The target is heme oxygenase from Thioclava.

Target sequence: MTKIHRPAPSHAVSFRQILRHETAAAHEAGEAQFSRFFAAPEQKLGWFLAAQAEGLGVLARHAAPGALCAGLLSDLLDRLDRDLARLGRPVRPVPDMISRQGLLDPLAVDYLVLGSRLGTQVIDRKVFAETPTEAKPLYFQAPAAGALWKRHCATLDALSPADPRATRIVADATRGSHLFAQAVQAQGAGTTSDALAPALASNSIDHPRPGRIATDTDLTPKEPT

Starting minibinder: NDEIDDLLDIIREVLEEVFDDDGEDDKKEIEEILSKIRKELKKRASSSSKALYFLYFFFWNYV

This is the structural model for those sequences.
Amino acid sequence: MTKIHRPAPSHAVSFRQILRHETAAAHEAGEAQFSRFFAAPEQKLGWFLAAQAEGLGVLARHAAPGALCAGLLSDLLDRLDRDLARLGRPVRPVPDMISRQGLLDPLAVDYLVLGSRLGTQVIDRKVFAETPTEAKPLYFQAPAAGALWKRHCATLDALSPADPRATRIVADATRGSHLFAQAVQAQGAGTTSDALAPALASNSIDHPRPGRIATDTDLTPKEPT
Amino acid sequence: NDEIDDLLDIIREVLEEVFDDDGEDDKKEIEEILSKIRKELKKRASSSSKALYFLYFFFWNYV
Repeated sequence: MTKIHRPAPSHAVSFRQILRHETAAAHEAGEAQFSRFFAAPEQKLGWFLAAQAEGLGVLARHAAPGALCAGLLSDLLDRLDRDLARLGRPVRPVPDMISRQGLLDPLAVDYLVLGSRLGTQVIDRKVFAETPTEAKPLYFQAPAAGALWKRHCATLDALSPADPRATRIVADATRGSHLFAQAVQAQGAGTTSDALAPALASNSIDHPRPGRIATDTDLTPKEPT
Repeated sequence: NDEIDDLLDIIREVLEEVFDDDGEDDKKEIEEILSKIRKELKKRASSSSKALYFLYFFFWNYV
């Protein structure tokens, strides 16, 4: 079932095209927050990892059951937790900002999470081209998400734009982008250091970690480091 | 110019992983995506920072 995806000449608009168009402004709102990292990745890596932990954390807390990315998202949050501990950047728990509009459609969460992994793969190759894999943050060592993205796109392509679920997915992807950005903004004020790059710093972090962005998890015994 | 070509080589590698690059239709789709991304990078890439921001947040729009 291979489908050639091409931008249609403008007489037939796919749901995926509508979703891209309708969510673009929400994604653009984050430019100022992230431009600091893209201008100076080595100096701002700690900030970037903390931002991802907060943003992905809020998406995970709001995801309705059934997201294709659920396992990947859990794995990414665990990796971010360990990366931040290695950098000495424990983050105090922030009150949960649970949206009154409720949970996000799992397809909207998939769209945001899996989409960001494609961009992350490009950043990884551009920024860490000369870094041995084991020296990179665990966040950048996560498995490639291309197969999940392809499955997700096939699911989206099967939806009619007229489907009431299609309207909800657009609204929830937009809302999810705003929740992500809000979580990132709240953490930016609390960071203590952006300067430590994992590739240079020996990991000898021994501090207890304050609460995480993940909901109450049963933490297995952690090594003091 | 050279920076855009370098980024497009990286993007091609990522796309080849997404599509497994086994089918004729996949190869054609990859080339179509790269063409659109090149256009957008030329329009937006007044600096390296803006190019990377675009790729991080908008690249999946083209896949």

Nothing here is measured in a lab: structures and outcomes alike are computed predictions.

## Variant 1: V63→F

The binder's last residue, V63, touches target L118 and W149, and its backbone hydrogen-bonds to R16. Is V63→F predicted to harm or help the complex?

Neither. The ring keeps W149 and reaches target Y111, H152 and C153, but gives up R16 and L118, apparently an even trade. The starting design remains the incumbent, the best so far.

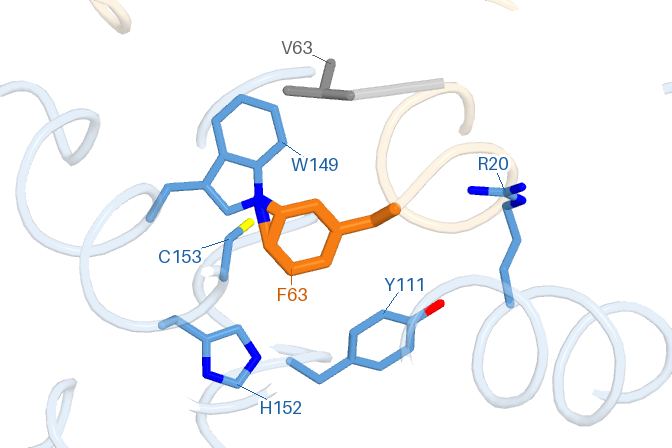
V63→F near target Y111, W149 and H152, with the old side chain gray, the new one orange and target residues blue. Throughout, dashed lines are the polar contacts of just the one model drawn; the text goes by what most predictions agree on, which may be fewer bonds.

## Variant 2: K36→R

Binder K36, in helix 2, has no steady target contact. What verdict would you give K36→R?

Neutral; predicted binding is flat. The arginine lies near the target's like-charged R20, an unpromising pairing with no evident cost.

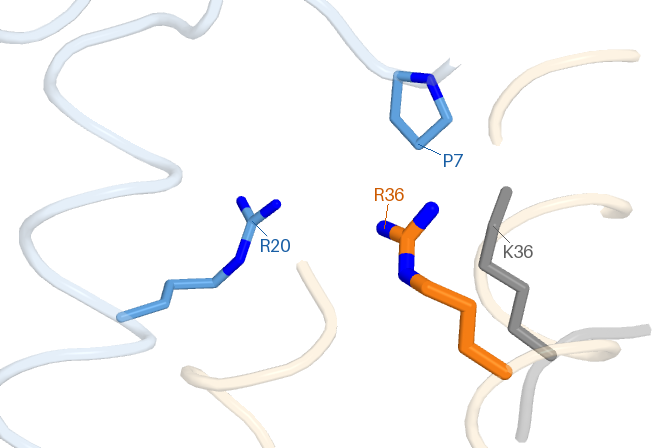
K36→R with target P7 and R20.

## Variant 3: E29→Y

Binder E29, also in helix 2, likewise lacks a lasting partner. Weaker or stronger: the binder with E29→Y?

Neither, as modelled. Tyrosine also finds no steady contact, which probably leaves its ring little to contribute.

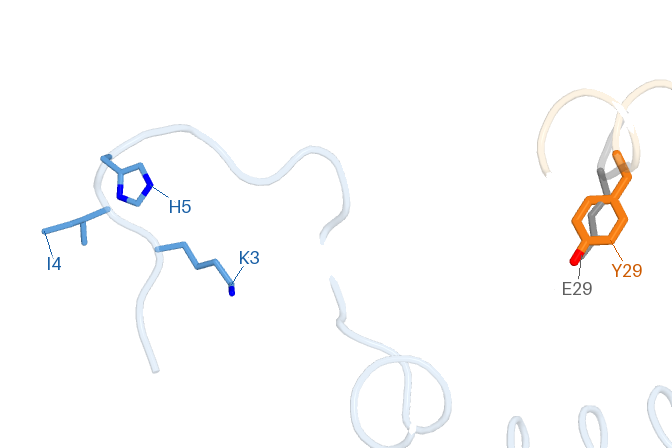
E29→Y with target K3, I4 and H5.

## Variant 4: V14→W

In helix 1, binder V14 rests against target Q121 and R125. Is the binder predicted to bind better with V14→W?

No, worse. Tryptophan touches target L118, Q121 and G146, but the pose shifts. Binder E17 loses its hydrogen bond to Q121, and binder I11 and L55 leave target V122. The ring may be too bulky to let the helix sit as before.

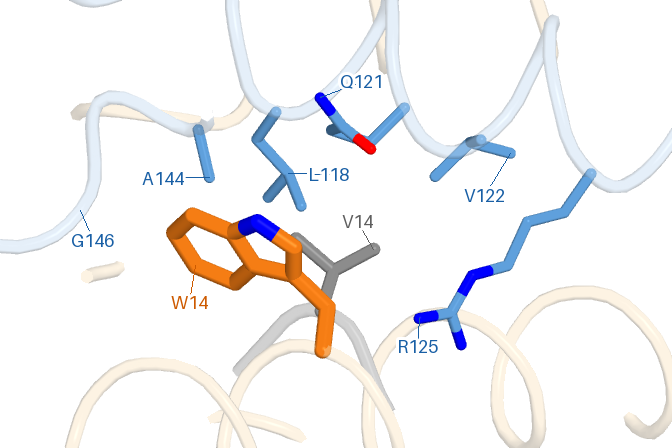
V14→W with target L118, Q121, R125 and G146.

## Variant 5: S49→I

Binder S49, in helix 3, meets target F38 and A39. With S49→I, would the modelled complex be more or less stable?

About equally stable. Isoleucine meets the same partners, so extra hydrophobic bulk seems to add little.

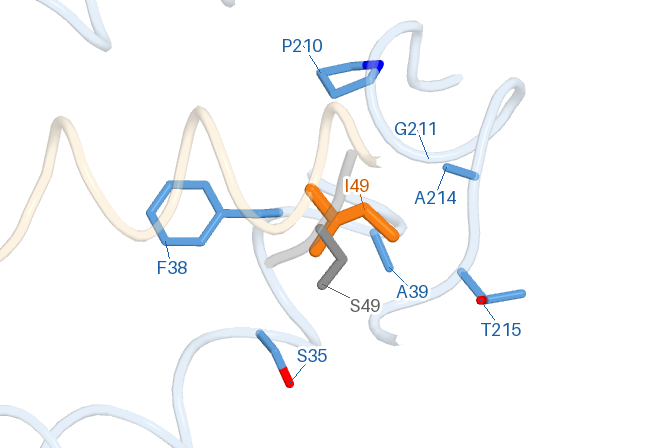
S49→I with target F38 and A39.

## Variant 6: K36→N

The incumbent still has K36, unengaged with the target. Does K36→N give better predicted affinity?

No, about equal affinity. Asparagine makes no steady contact either, suggesting that charge matters little here.

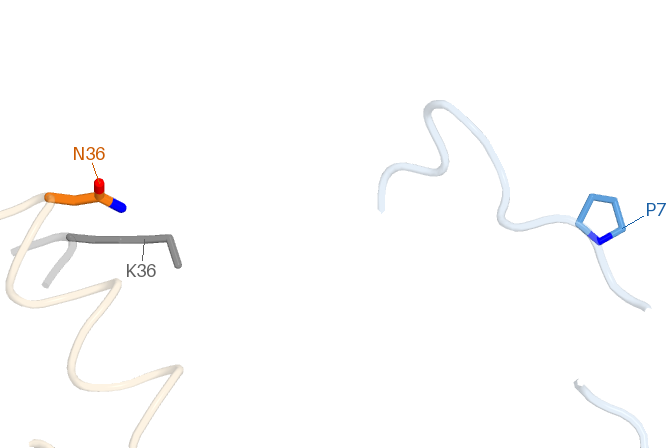
K36→N with target P7.

## Variant 7: L52→M

Binder L52 nestles against the target's hydrophobic F38 and I123. Would you expect L52→M to be harmful or helpful?

Roughly neutral in the prediction. Methionine keeps F38 and trades I123 for K126, its flexible chain probably adapting to the space. The starting design stays the incumbent.

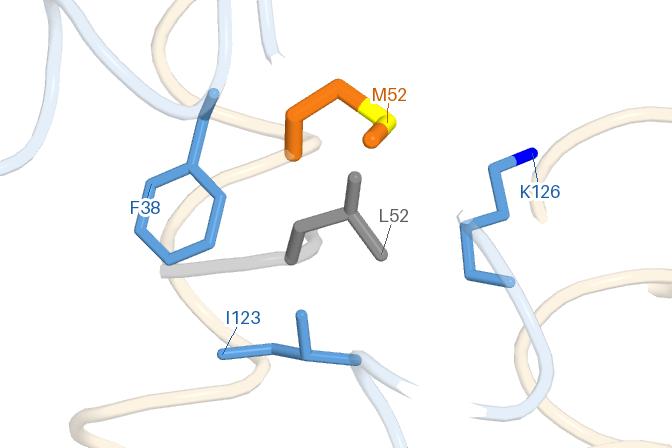
L52→M with target F38, I123 and K126.

## Variant 8: N61→Q

Binder N61 lies against target R20, hydrogen-bonds to it through the backbone, and also bonds to Y111. What is your verdict on N61→Q?

Favourable; predicted binding goes up, and this variant becomes the incumbent. Glutamine loses the backbone bond but stays against R20 and hydrogen-bonds to target T23, H27 and Y111. Its extra methylene probably carries the amide further into this polar patch.

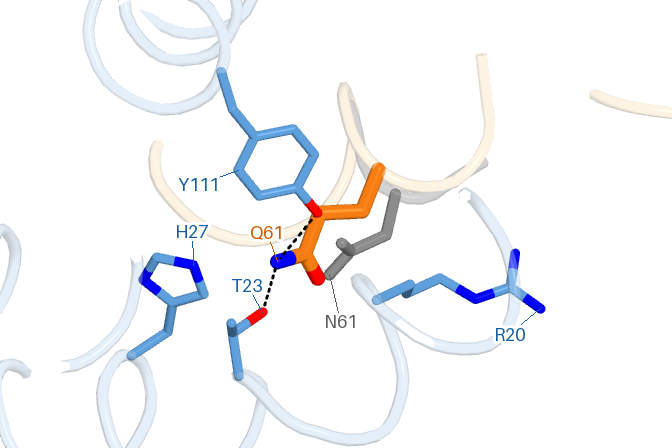
N61→Q with target R20, T23, H27 and Y111.

## Variant 9: L52→F

In the new incumbent, L52 still touches target F38 and I123. Is binding weaker or stronger with L52→F?

Weaker, by prediction. Phenylalanine keeps both partners and adds K126, yet binder V18 and V63 lose target L118. A rigid ring may fit here only by disturbing packing elsewhere.

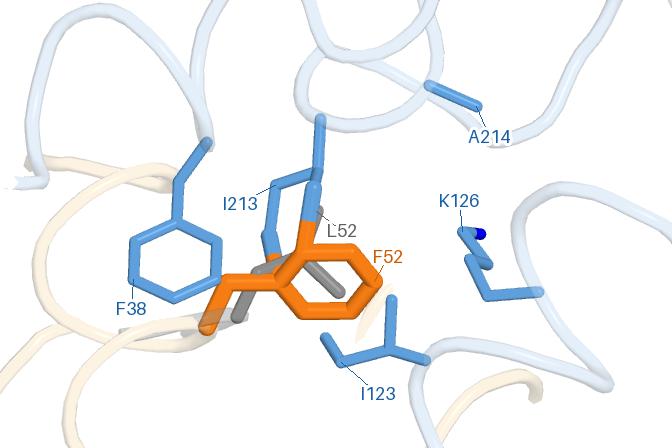
L52→F with target F38, I123 and K126.

## Variant 10: F59→L

Binder F59 covers target L118 and V122. Does the binder bind better with F59→L?

No, it is predicted to bind about the same. Leucine retains only L118, which may be hydrophobic contact enough. Binder Q61 also loses its bonds to target T23 and H27, so these may not be essential.

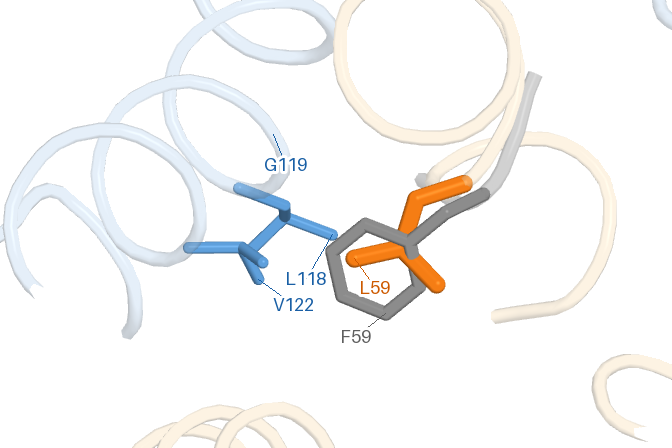
F59→L with target L118, G119 and V122.

## Variant 11: Q61→F

The incumbent's Q61 touches target R20 and hydrogen-bonds to T23, H27 and Y111. Would Q61→F make the complex more or less stable?

Less stable, as computed. The ring leans on target A24 and H27, the pose shifts, and binder F58 loses A24, H27 and E28. Phenylalanine cannot replace the amide's hydrogen bonds and may displace F58.

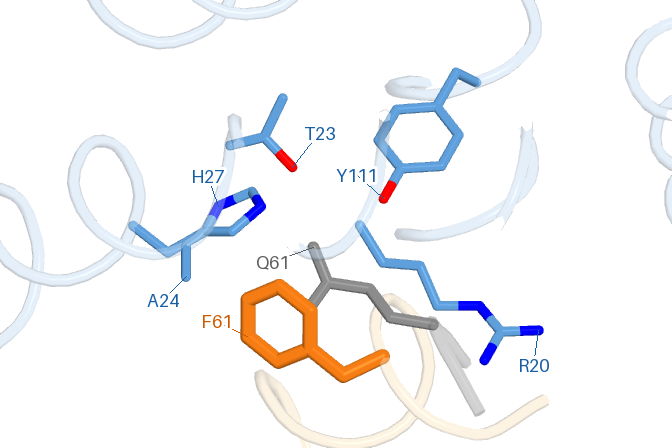
Q61→F with target R20, A24, H27 and Y111.

## Variant 12: Y62→E

Binder Y62 lies along target R20. Does Y62→E improve on the incumbent's predicted affinity?

No, it is about equal. Glutamate stays against R20 and forms a salt bridge with it, perhaps only making up for the lost ring.

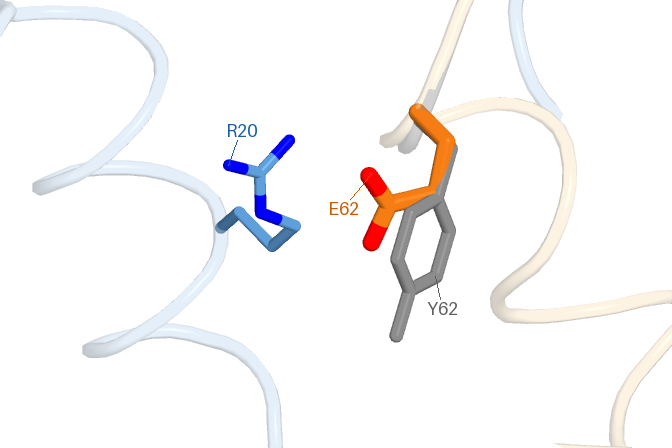
Y62→E with target R20.

## Variant 13: Q61→V

Binder Q61 is still in place beside target R20, T23, H27 and Y111. Is Q61→V harmful or helpful?

Harmful, the prediction says. Valine touches only H27, and binder Y53 loses its bond to that residue's backbone. With small and large hydrophobes both faring worse, the position seems to need a polar group.

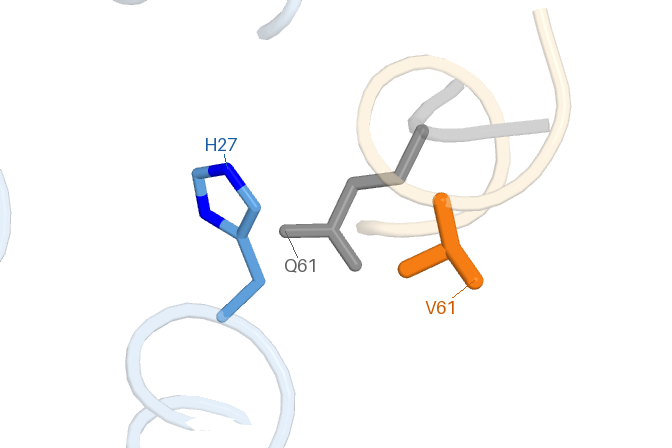
Q61→V with target H27.

## Variant 14: Y56→H

Binder Y56 sits among target F38, F48, G119, T120 and I123 and hydrogen-bonds to Q52. How would you judge Y56→H?

Neutral; computed binding is flat. Histidine keeps the same packing and bonds to T120 instead of Q52, so a smaller polar ring appears able to do the job.

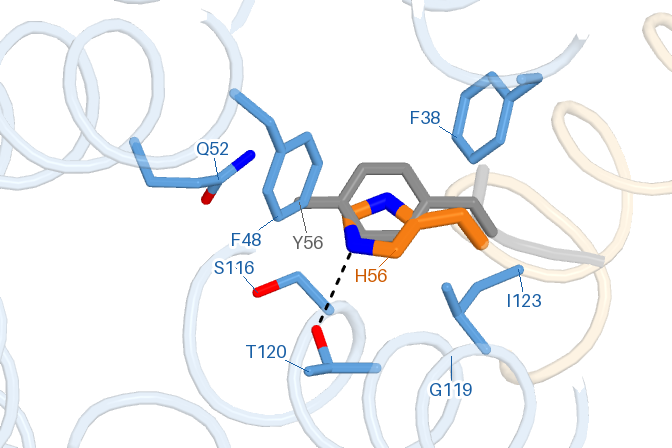
Y56→H with target F38, F48, Q52 and T120.

## Variant 15: L52→I

The incumbent retains leucine at 52, against target F38 and I123. Weaker or stronger: the binder with L52→I?

Predicted weaker. Isoleucine touches only F38, while binder S49 loses F38 and binder I11 loses target V122. Methionine gave up I123 without penalty, so the likelier cause is isoleucine's branching near the backbone, which can be awkward in a helix.

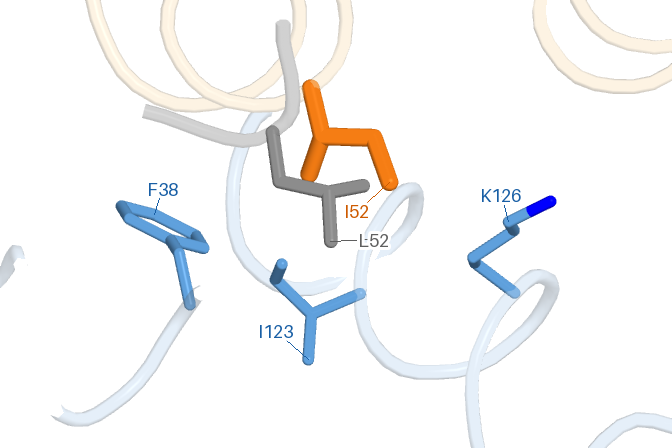
L52→I with target F38, I123 and K126.

## Variant 16: W60→G

Binder W60 spreads across target H27, Y111, G115, L118 and W149. Do you expect better binding with W60→G?

Yes, predicted binding improves, and this variant becomes the incumbent. The side-chain contacts vanish, the backbone at 60 hydrogen-bonds to target W149, and binder V14 moves from target V122 to L118. Tryptophan may have crowded the site, though the contacts alone do not fully explain the gain.

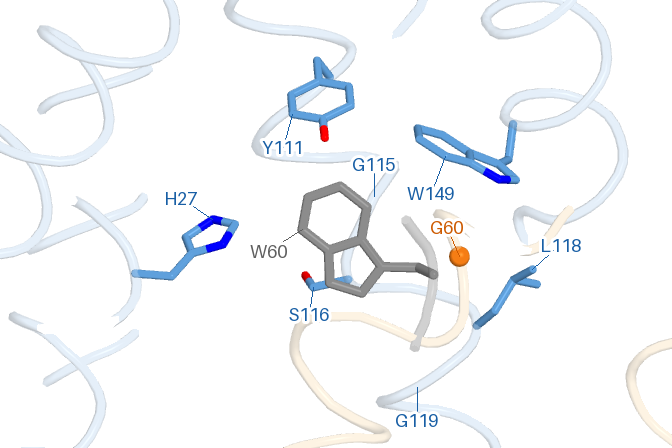
W60→G with target H27, Y111, G115, L118 and W149.

## Variant 17: F59→L

With glycine now beside it, binder F59 touches target L118, G119 and V122. Would F59→L leave this complex more or less stable?

About equally stable in the model. Leucine keeps L118 and G119, while binder V14 regains target V122, possibly compensating. The incumbent stands.

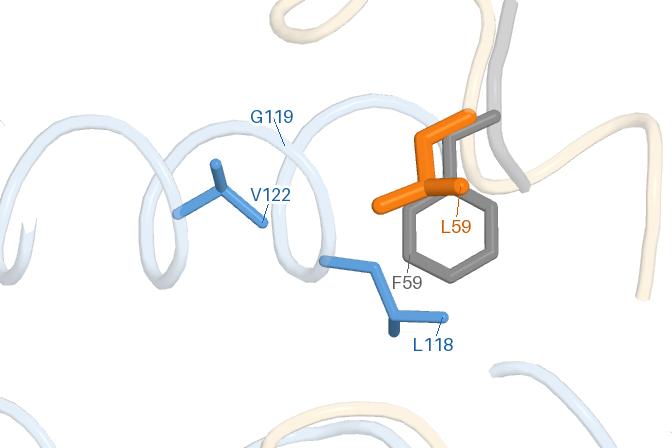
F59→L with target L118, G119 and V122.

## What the target wants

The best design overall carries N61→Q + W60→G. It fares far better in prediction than the start, and its interface is modelled with confidence.

Final sequence: NDEIDDLLDIIREVLEEVFDDDGEDDKKEIEEILSKIRKELKKRASSSSKALYFLYFFFGQYV

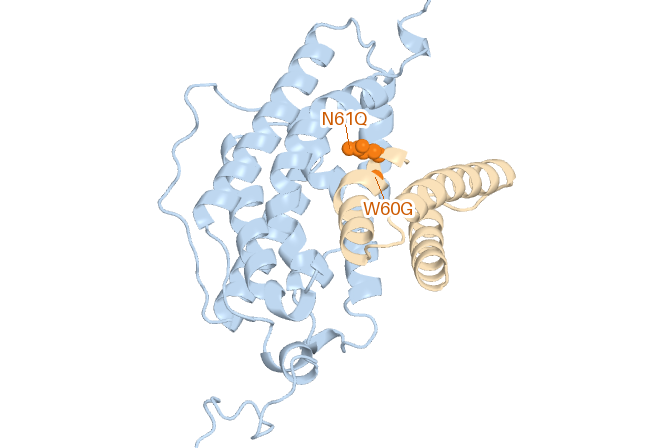
The final complex, with the target pale blue, the binder pale orange and the changed side chains as orange spheres.

The predictions favor a binder whose helices 1 and 3 carry the interface, while the substitutions tried in helix 2 make little difference. In helix 1, aliphatic L7, I10, I11, V14 and V18 cover the target from L118 to K126, and acidic E13 and E17 pair with target R125. In helix 3, L52, Y53, Y56 and F57 gather around target F34 and F38, and F59 covers L118 and V122. These untested or lightly tested contacts come from the starting design, with histidine tolerated at 56, leucine at 59 and glutamate at 62.

The clearest preferences lie near the binder's C-terminus: glycine over tryptophan at 60, with its backbone bonded to target W149, and glutamine at 61, which in the final design hydrogen-bonds to target R20 and Y111. Position 52 suits leucine or methionine, and 14 suits the compact valine. The predictions argue against tryptophan at 14, phenylalanine or isoleucine at 52, and hydrophobic side chains at 61.